The target is Cerebellin 10 from Percomorphaceae.

Target sequence: LLSSVSVKQVAFSASLLAAGSGTVGPFNTHTPLVFRRVVSNIGNAYNPHTGFFIAPVRGAYHFEFYIGAHGHGAHPTGAVLIKNGEHIFIAYEHQNSHFGSSANGATLLLEVGDVVFLRQWVNSRIFDNENHHSTFSGHLLFTM

Starting binder sequence: LTEEQNDALGERMLKRFARALREAGDNLDEILEFLADWREEAKGSPQFVALADQLTAHVRESMAQ

The predicted pose of the binder on its target:
């Protein structure tokens, strides 16, 4: 039985901008955030056109995300980890000047077809450049 | 729609979209076709029409690269 169980390999890391330097947002609604520069996408579970991670097998998965932005009095930086529409955790920071950053992560049990993505907080700004400050990553820990 | 009804619709639509993404892979035209169907089915919910439009814009940005 154990000899017939294959180890599924699922892991991705992506940074926010495909190229160059810039800021995403602000938007007047909470808005899906897509990370377009794919560093790795083993198992092809992350889609850089939609920003969605879709679990290919039932298991425990770990996700982490890092965001930053130049300070702005009217605009925080914020992103929420969403599972099938459910708010899991937020990374959020607001400063008037300098550069602020925030990060969070979660380990989640996912069923096949469960969707995980980042939703940009309303009215927030998220910065990136060729140093790749803002990132989204995840991987399968083990199948269940 | 009430907030609870919108949440339930959103979960169903996201799961259907996830299935479509797995079937379409990198075929961006197929993804756009599903998003157009999604948008039509989501009429009556401005929140999910907006979500469909946002995802459509993301996919079209990829096509322009």

All structures here are computed models of binder and target together, so every outcome is a prediction rather than a measurement.

The first mutant combines L14A and L28Y. The binder's Leu14, in helix 1, rests against target Phe52 and Asn84, and its Leu28, in helix 2, against target His49. The pair comes out far behind the starting design in the prediction, with no reliable placement on the target. Alanine may leave a hole, or tyrosine may crowd His49. The starting sequence remains the working design.

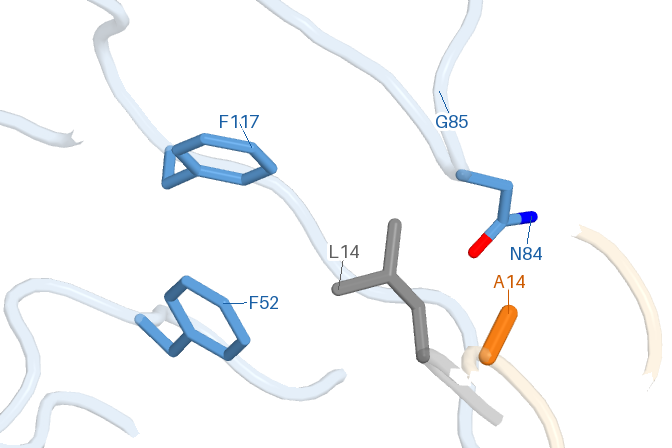
L14A laid onto the earlier pose near target Phe52, Asn84, Gly85 and Phe117, with the old side chain gray, the new one orange and target residues blue. Each close-up shows one of several predicted models, with close polar atoms joined by dashes; a bond that most other predictions lack is treated as absent in the text.

H58N alters a helix 3 histidine that lies against target Val34, hydrogen-bonds to the backbone of target Pro32 and bonds through its own backbone to target Arg36. The modelled interface improves, and this becomes the working design. Asn58 keeps the Val34 and Arg36 contacts but gives up the bond to Pro32, so a smaller polar side chain perhaps fits more easily here.

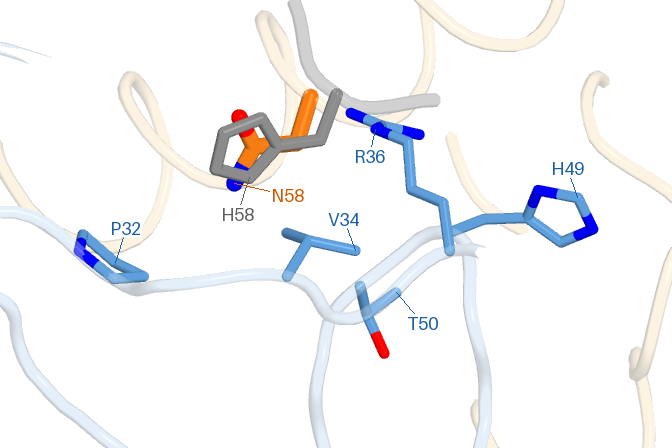
H58N among target Pro32, Val34, Arg36, His49 and Thr50.

L55F and S62L both fall in helix 3. Binder Leu55 sits on target Pro32, Thr50 and Phe52, while binder Ser62 hydrogen-bonds to target Arg36 and His49. The mutant ranks far lower and has no dependable binding position. Leucine cannot make serine's side-chain hydrogen bonds, and phenylalanine may be too bulky.

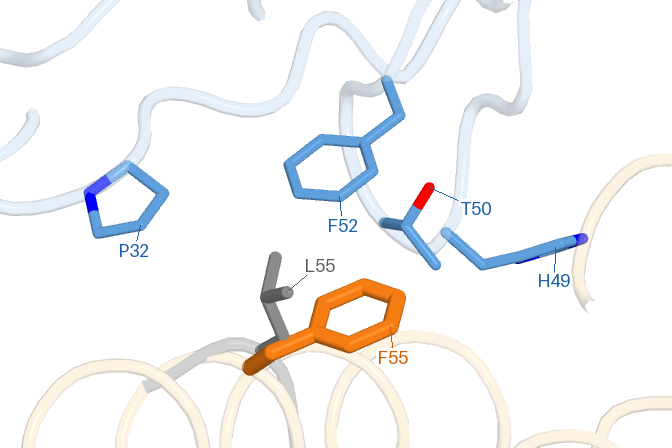
L55F laid onto the earlier pose beside target Pro32, His49, Thr50 and Phe52.

A18F with L21W puts aromatic rings into helix 1, where Ala18 touches target Ile54 and Leu21 touches target Phe52. This is predicted to be very damaging, and the model cannot settle on a complex. One or both rings probably need more room than this face offers.

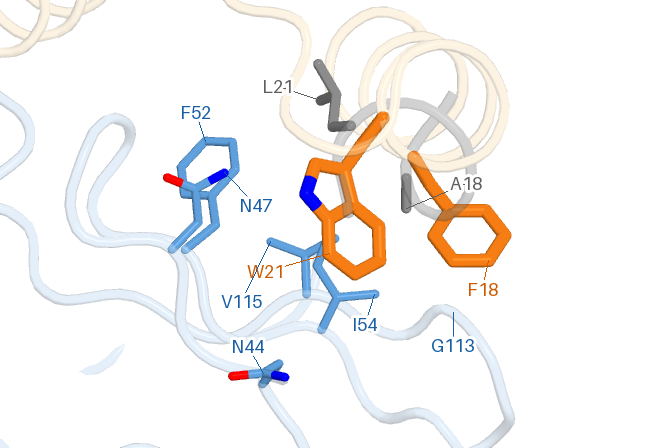
A18F and L21W near target Asn44, Asn47, Phe52, Ile54, Gly113 and Val115.

L28A and S62G shorten two binder residues that meet target His49, with Ser62 also bonding to target Arg36. The mutant comes out far behind in the prediction, its position on the target uncertain. Lost packing and hydrogen bonds around His49 are a plausible cause, and glycine may also loosen helix 3.

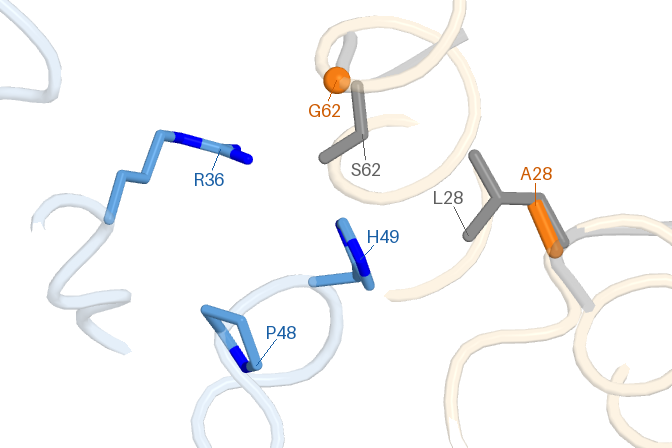
S62G and L28A laid onto the earlier pose by target Arg36, Pro48 and His49.

R19F and R22L replace two helix 1 arginines. Arg19 has no lasting target contact; Arg22 lies on target Ile54, bonds to the backbone of target Gly43 and sits near the like charge of target Lys8. The modelled interface deteriorates. Phe19 reaches target Val112 and Gly113, while Leu22 keeps only Ile54. The added nonpolar contact and relief from charge repulsion may not make up for the lost hydrogen bond.

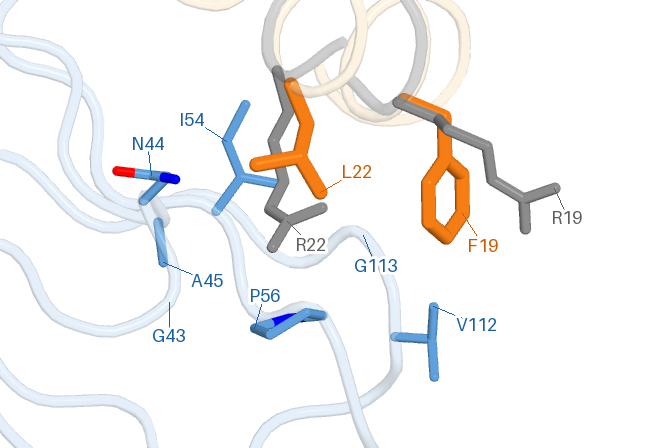
R22L and R19F with target Gly43, Asn44, Ala45, Ile54, Pro56, Val112 and Gly113.

R19I changes the same free arginine, and G25L a binder loop glycine whose backbone bonds to target Asn47. This mutant ranks lower. Ile19 touches target Val112 and Leu25 adds target Asn44 while keeping the backbone bond, but binder Leu21 loses target Phe52. The loop may need glycine's flexibility, or position 19 may suit a polar residue.

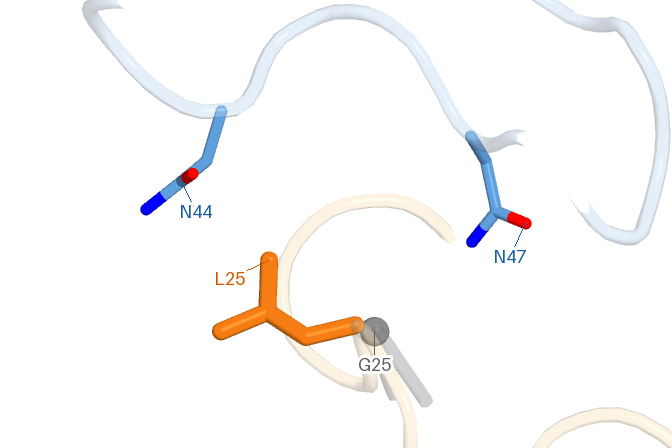
G25L beside target Asn44 and Asn47.

A18G removes the binder methyl group that touches target Ile54, and N58H restores histidine where asparagine meets target Val34 and Arg36. The combination is predicted to be very damaging. His58 regains its bond to target Pro32, while Gly18 only grazes target Ile54, Gly113 and Val115. The reversal presumably gives back the earlier gain, and glycine may cost packing and helix stability as well.

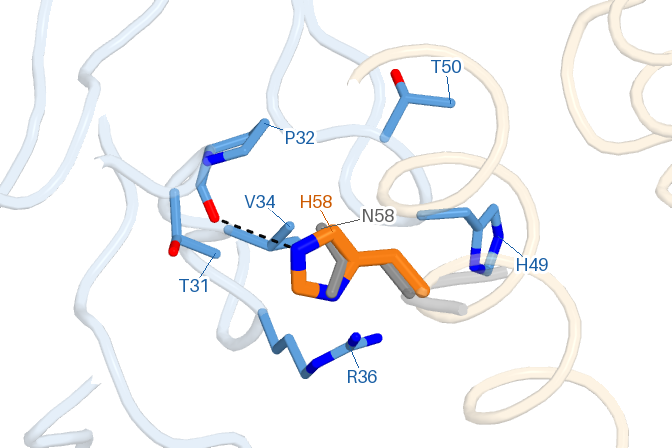
N58H among target Thr31, Pro32, Val34, Arg36, His49 and Thr50.

L14K is paired with E61S. Binder Leu14 now contacts target Phe52, Asn84 and Val115, and Glu61 in helix 3 lies against target Arg36. The mutant ranks far lower, and no trustworthy complex emerges. Lysine would bring a charge into a largely nonpolar site, while serine removes a negative charge beside Arg36; either could be responsible.

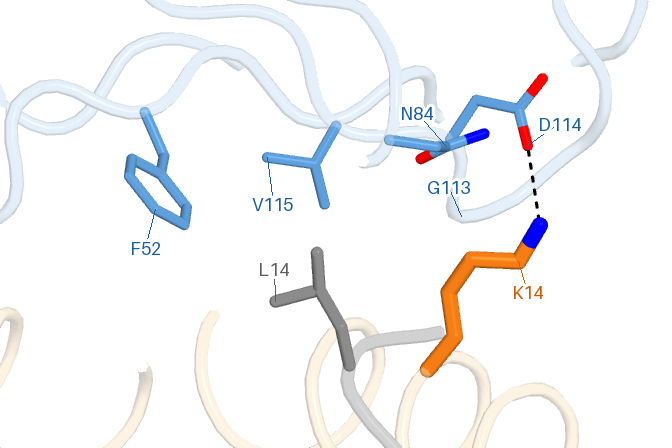
L14K near target Phe52, Asn84, Gly113, Asp114 and Val115.

E11T and R22K alter helix 1, where Glu11 brushes target Asn84 and Gly85, and Arg22 meets target Gly43 and Ile54 near Lys8. The pair comes out behind in the prediction. Thr11 just reaches Asn84, and Lys22 holds no stable contact. Binder Lys15 gains target Gly113, but binder Leu14 loses target Val115. Arginine's broad, hydrogen-bonding tip may matter more than its charge alone.

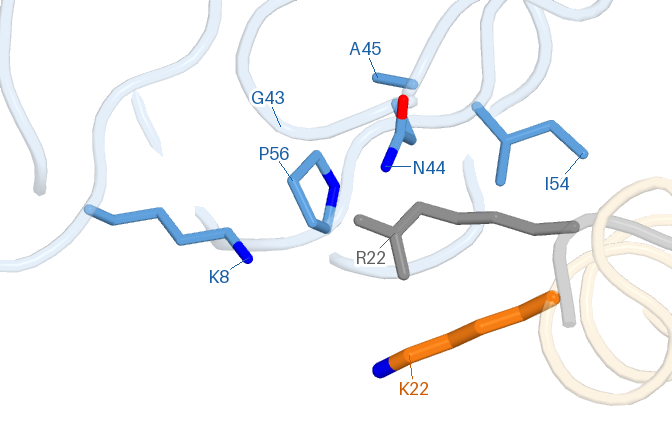
R22K with target Lys8, Gly43, Asn44, Ala45, Ile54 and Pro56.

F34L in helix 2 and M63A in helix 3 replace residues with no regular target contact. Together they are predicted to be advantageous, and both enter the working design. Neither new residue engages the target, so the contacts do not explain the gain; it may come from how the binder's own helices pack.

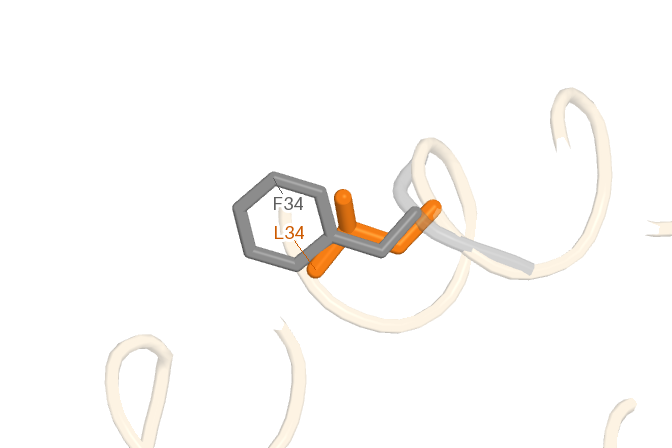
F34L, with no target residue close enough to be drawn.

A50E lengthens a helix 3 residue that makes no consistent contact with the target. It is predicted to be tolerated, ranking about level, and the working design stays as it is. Glu50 leans on target Thr29 and hydrogen-bonds to it, but a bond at the rim probably gains little over bonding to water.

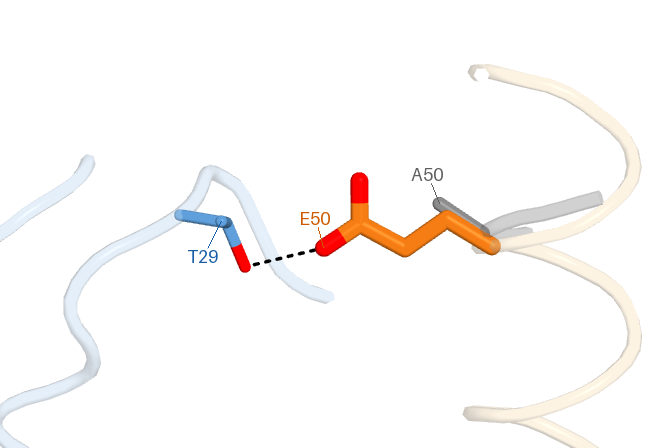
A50E next to target Thr29.

L21F and R22E change helix 1 neighbours that rest on target Phe52 and Ile54, respectively. The modelled interface deteriorates sharply. Phe21 still meets Phe52, but Glu22 only skims target Ile54 and Pro56. The loss of arginine's packing, a ring too large for position 21, or both may be at fault.

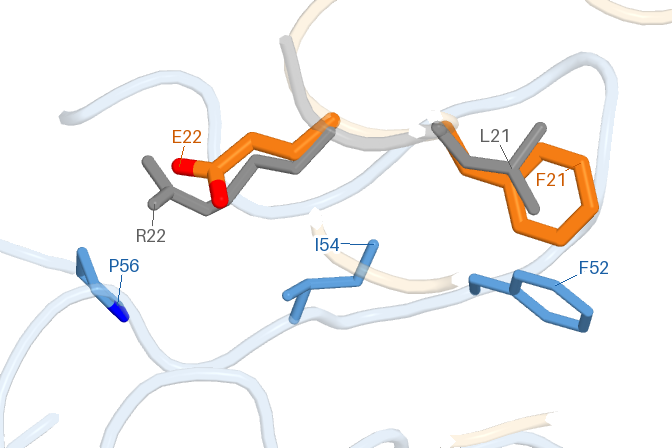
L21F and R22E with target Phe52, Ile54 and Pro56.

E33A removes a helix 2 charge that does not engage the target, and L55T shrinks the binder leucine lying on target Pro32, Thr50 and Phe52. The mutant ranks higher and becomes the working design. Ala33 stays clear of the target, and Thr55 keeps Thr50 and Phe52. Binder Ala18 gains target Gly113 and binder Phe48 gains target Asn84 and Gly85, while binder Leu14 and Leu21 lose Phe52. The smaller threonine may let the helices settle differently, though alanine's liking for helices could also contribute.

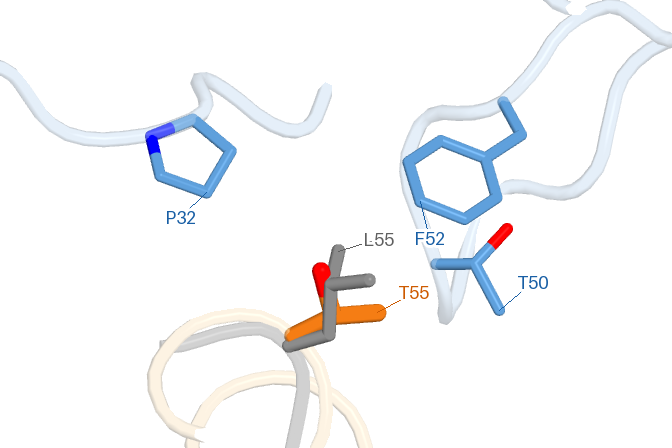
L55T beside target Pro32, Thr50 and Phe52.

A18G returns, this time with F48Y in helix 3. Binder Ala18 touches target Ile54 and Gly113, and binder Phe48 covers target Asn84 and Gly85. The pair comes out behind in the prediction, and both new residues make only faint contact. Binder Leu21 and Trp38 pick up target Phe52, but binder Glu11 and Lys15 leave Asn84, and Lys15 loses its salt bridge to target Asp114. The missing methyl or the added hydroxyl seems to shift helix 1 away from this patch.

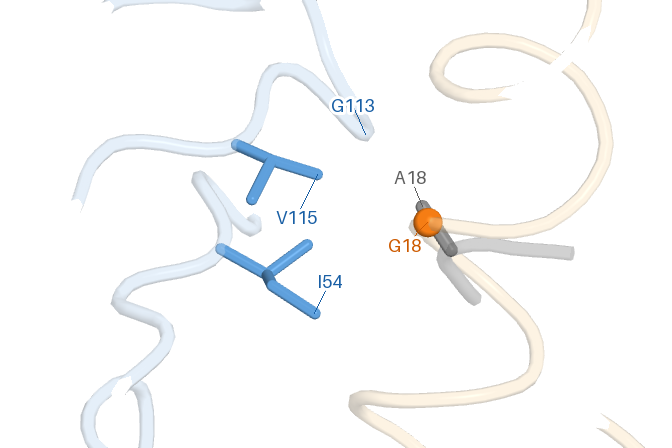
A18G near target Ile54, Gly113 and Val115.

D26L and Q54M make two polar residues nonpolar. Asp26, in a binder loop, hydrogen-bonds to target His49; Gln54, in helix 3, bonds to the backbone of target His30 and lies on target Pro32. The mutant is predicted to be very damaging and cannot be placed with confidence. Neither replacement can supply the original side-chain hydrogen bond, which is the likely problem.

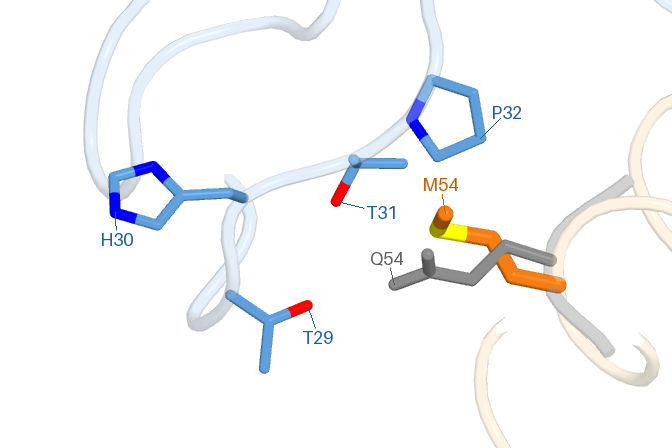
Q54M laid onto the earlier pose near target Thr29, His30, Thr31 and Pro32.

P46E and A50E put glutamates at two helix 3 positions without persistent target contacts. The mutant ranks about level with the working design and is not carried forward. Glu46 stays off the target and Glu50 hardly reaches target Thr29, which suggests that both lie outside the main interface.

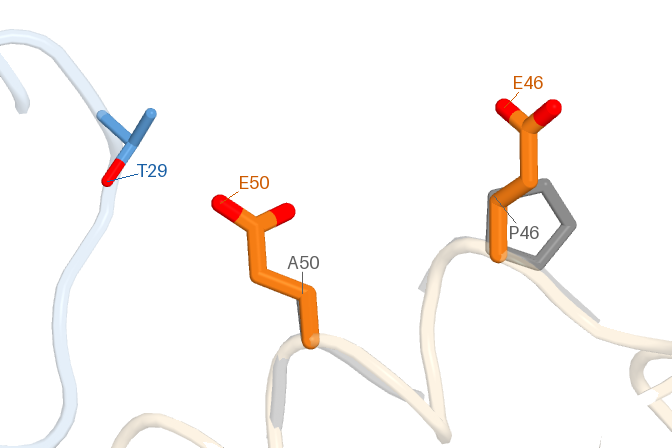
A50E and P46E near target Thr29.

The best design overall carries E33A, F34L, L55T, H58N and M63A. It ranks far higher than the start, and its interface is predicted with confidence.

Final binder sequence: LTEEQNDALGERMLKRFARALREAGDNLDEILALLADWREEAKGSPQFVALADQTTANVRESAAQ

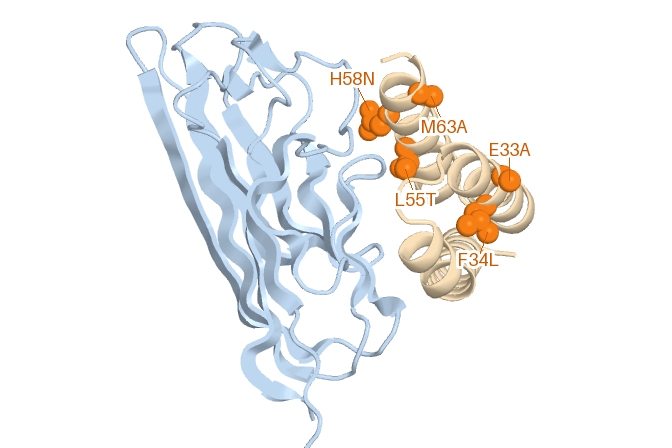
The whole final complex, with the target pale blue, the binder pale orange and the side chains that differ from the start as orange spheres.

The predictions favor modest side chains over the target's patch of Pro32, Thr50, Phe52, Ile54 and Val115: on the binder, leucine at 14, 21 and 51, alanine at 18 and threonine at 55. Binder Asn58 suits the site by target Val34 and Arg36, and it is the only gain isolated by a single change.

Around that patch, they favor keeping polar partners. Binder Asp26 and Ser62 bond to target His49, with binder Leu28 packed alongside. Binder Glu61 and Ser62 hold target Arg36, binder Gln54 bonds to the backbone of target His30, and binder Lys15 pairs with target Asp114. The preferred design also keeps its Arg22 over target Ile54, its Gly25 by target Asn47 and its Phe48 on target Asn84 and Gly85.

The predictions argue against aromatic rings at binder positions 18, 21 and 55, glycine at 18, a tiny or charged residue at 14, and removing hydrogen-bonding side chains at 26, 54 and 62. These cautions all come from paired changes, so each position's share is uncertain. Extra contacts at the rim bring no predicted benefit in these mutants, whereas changes away from the target can improve the modelled complex.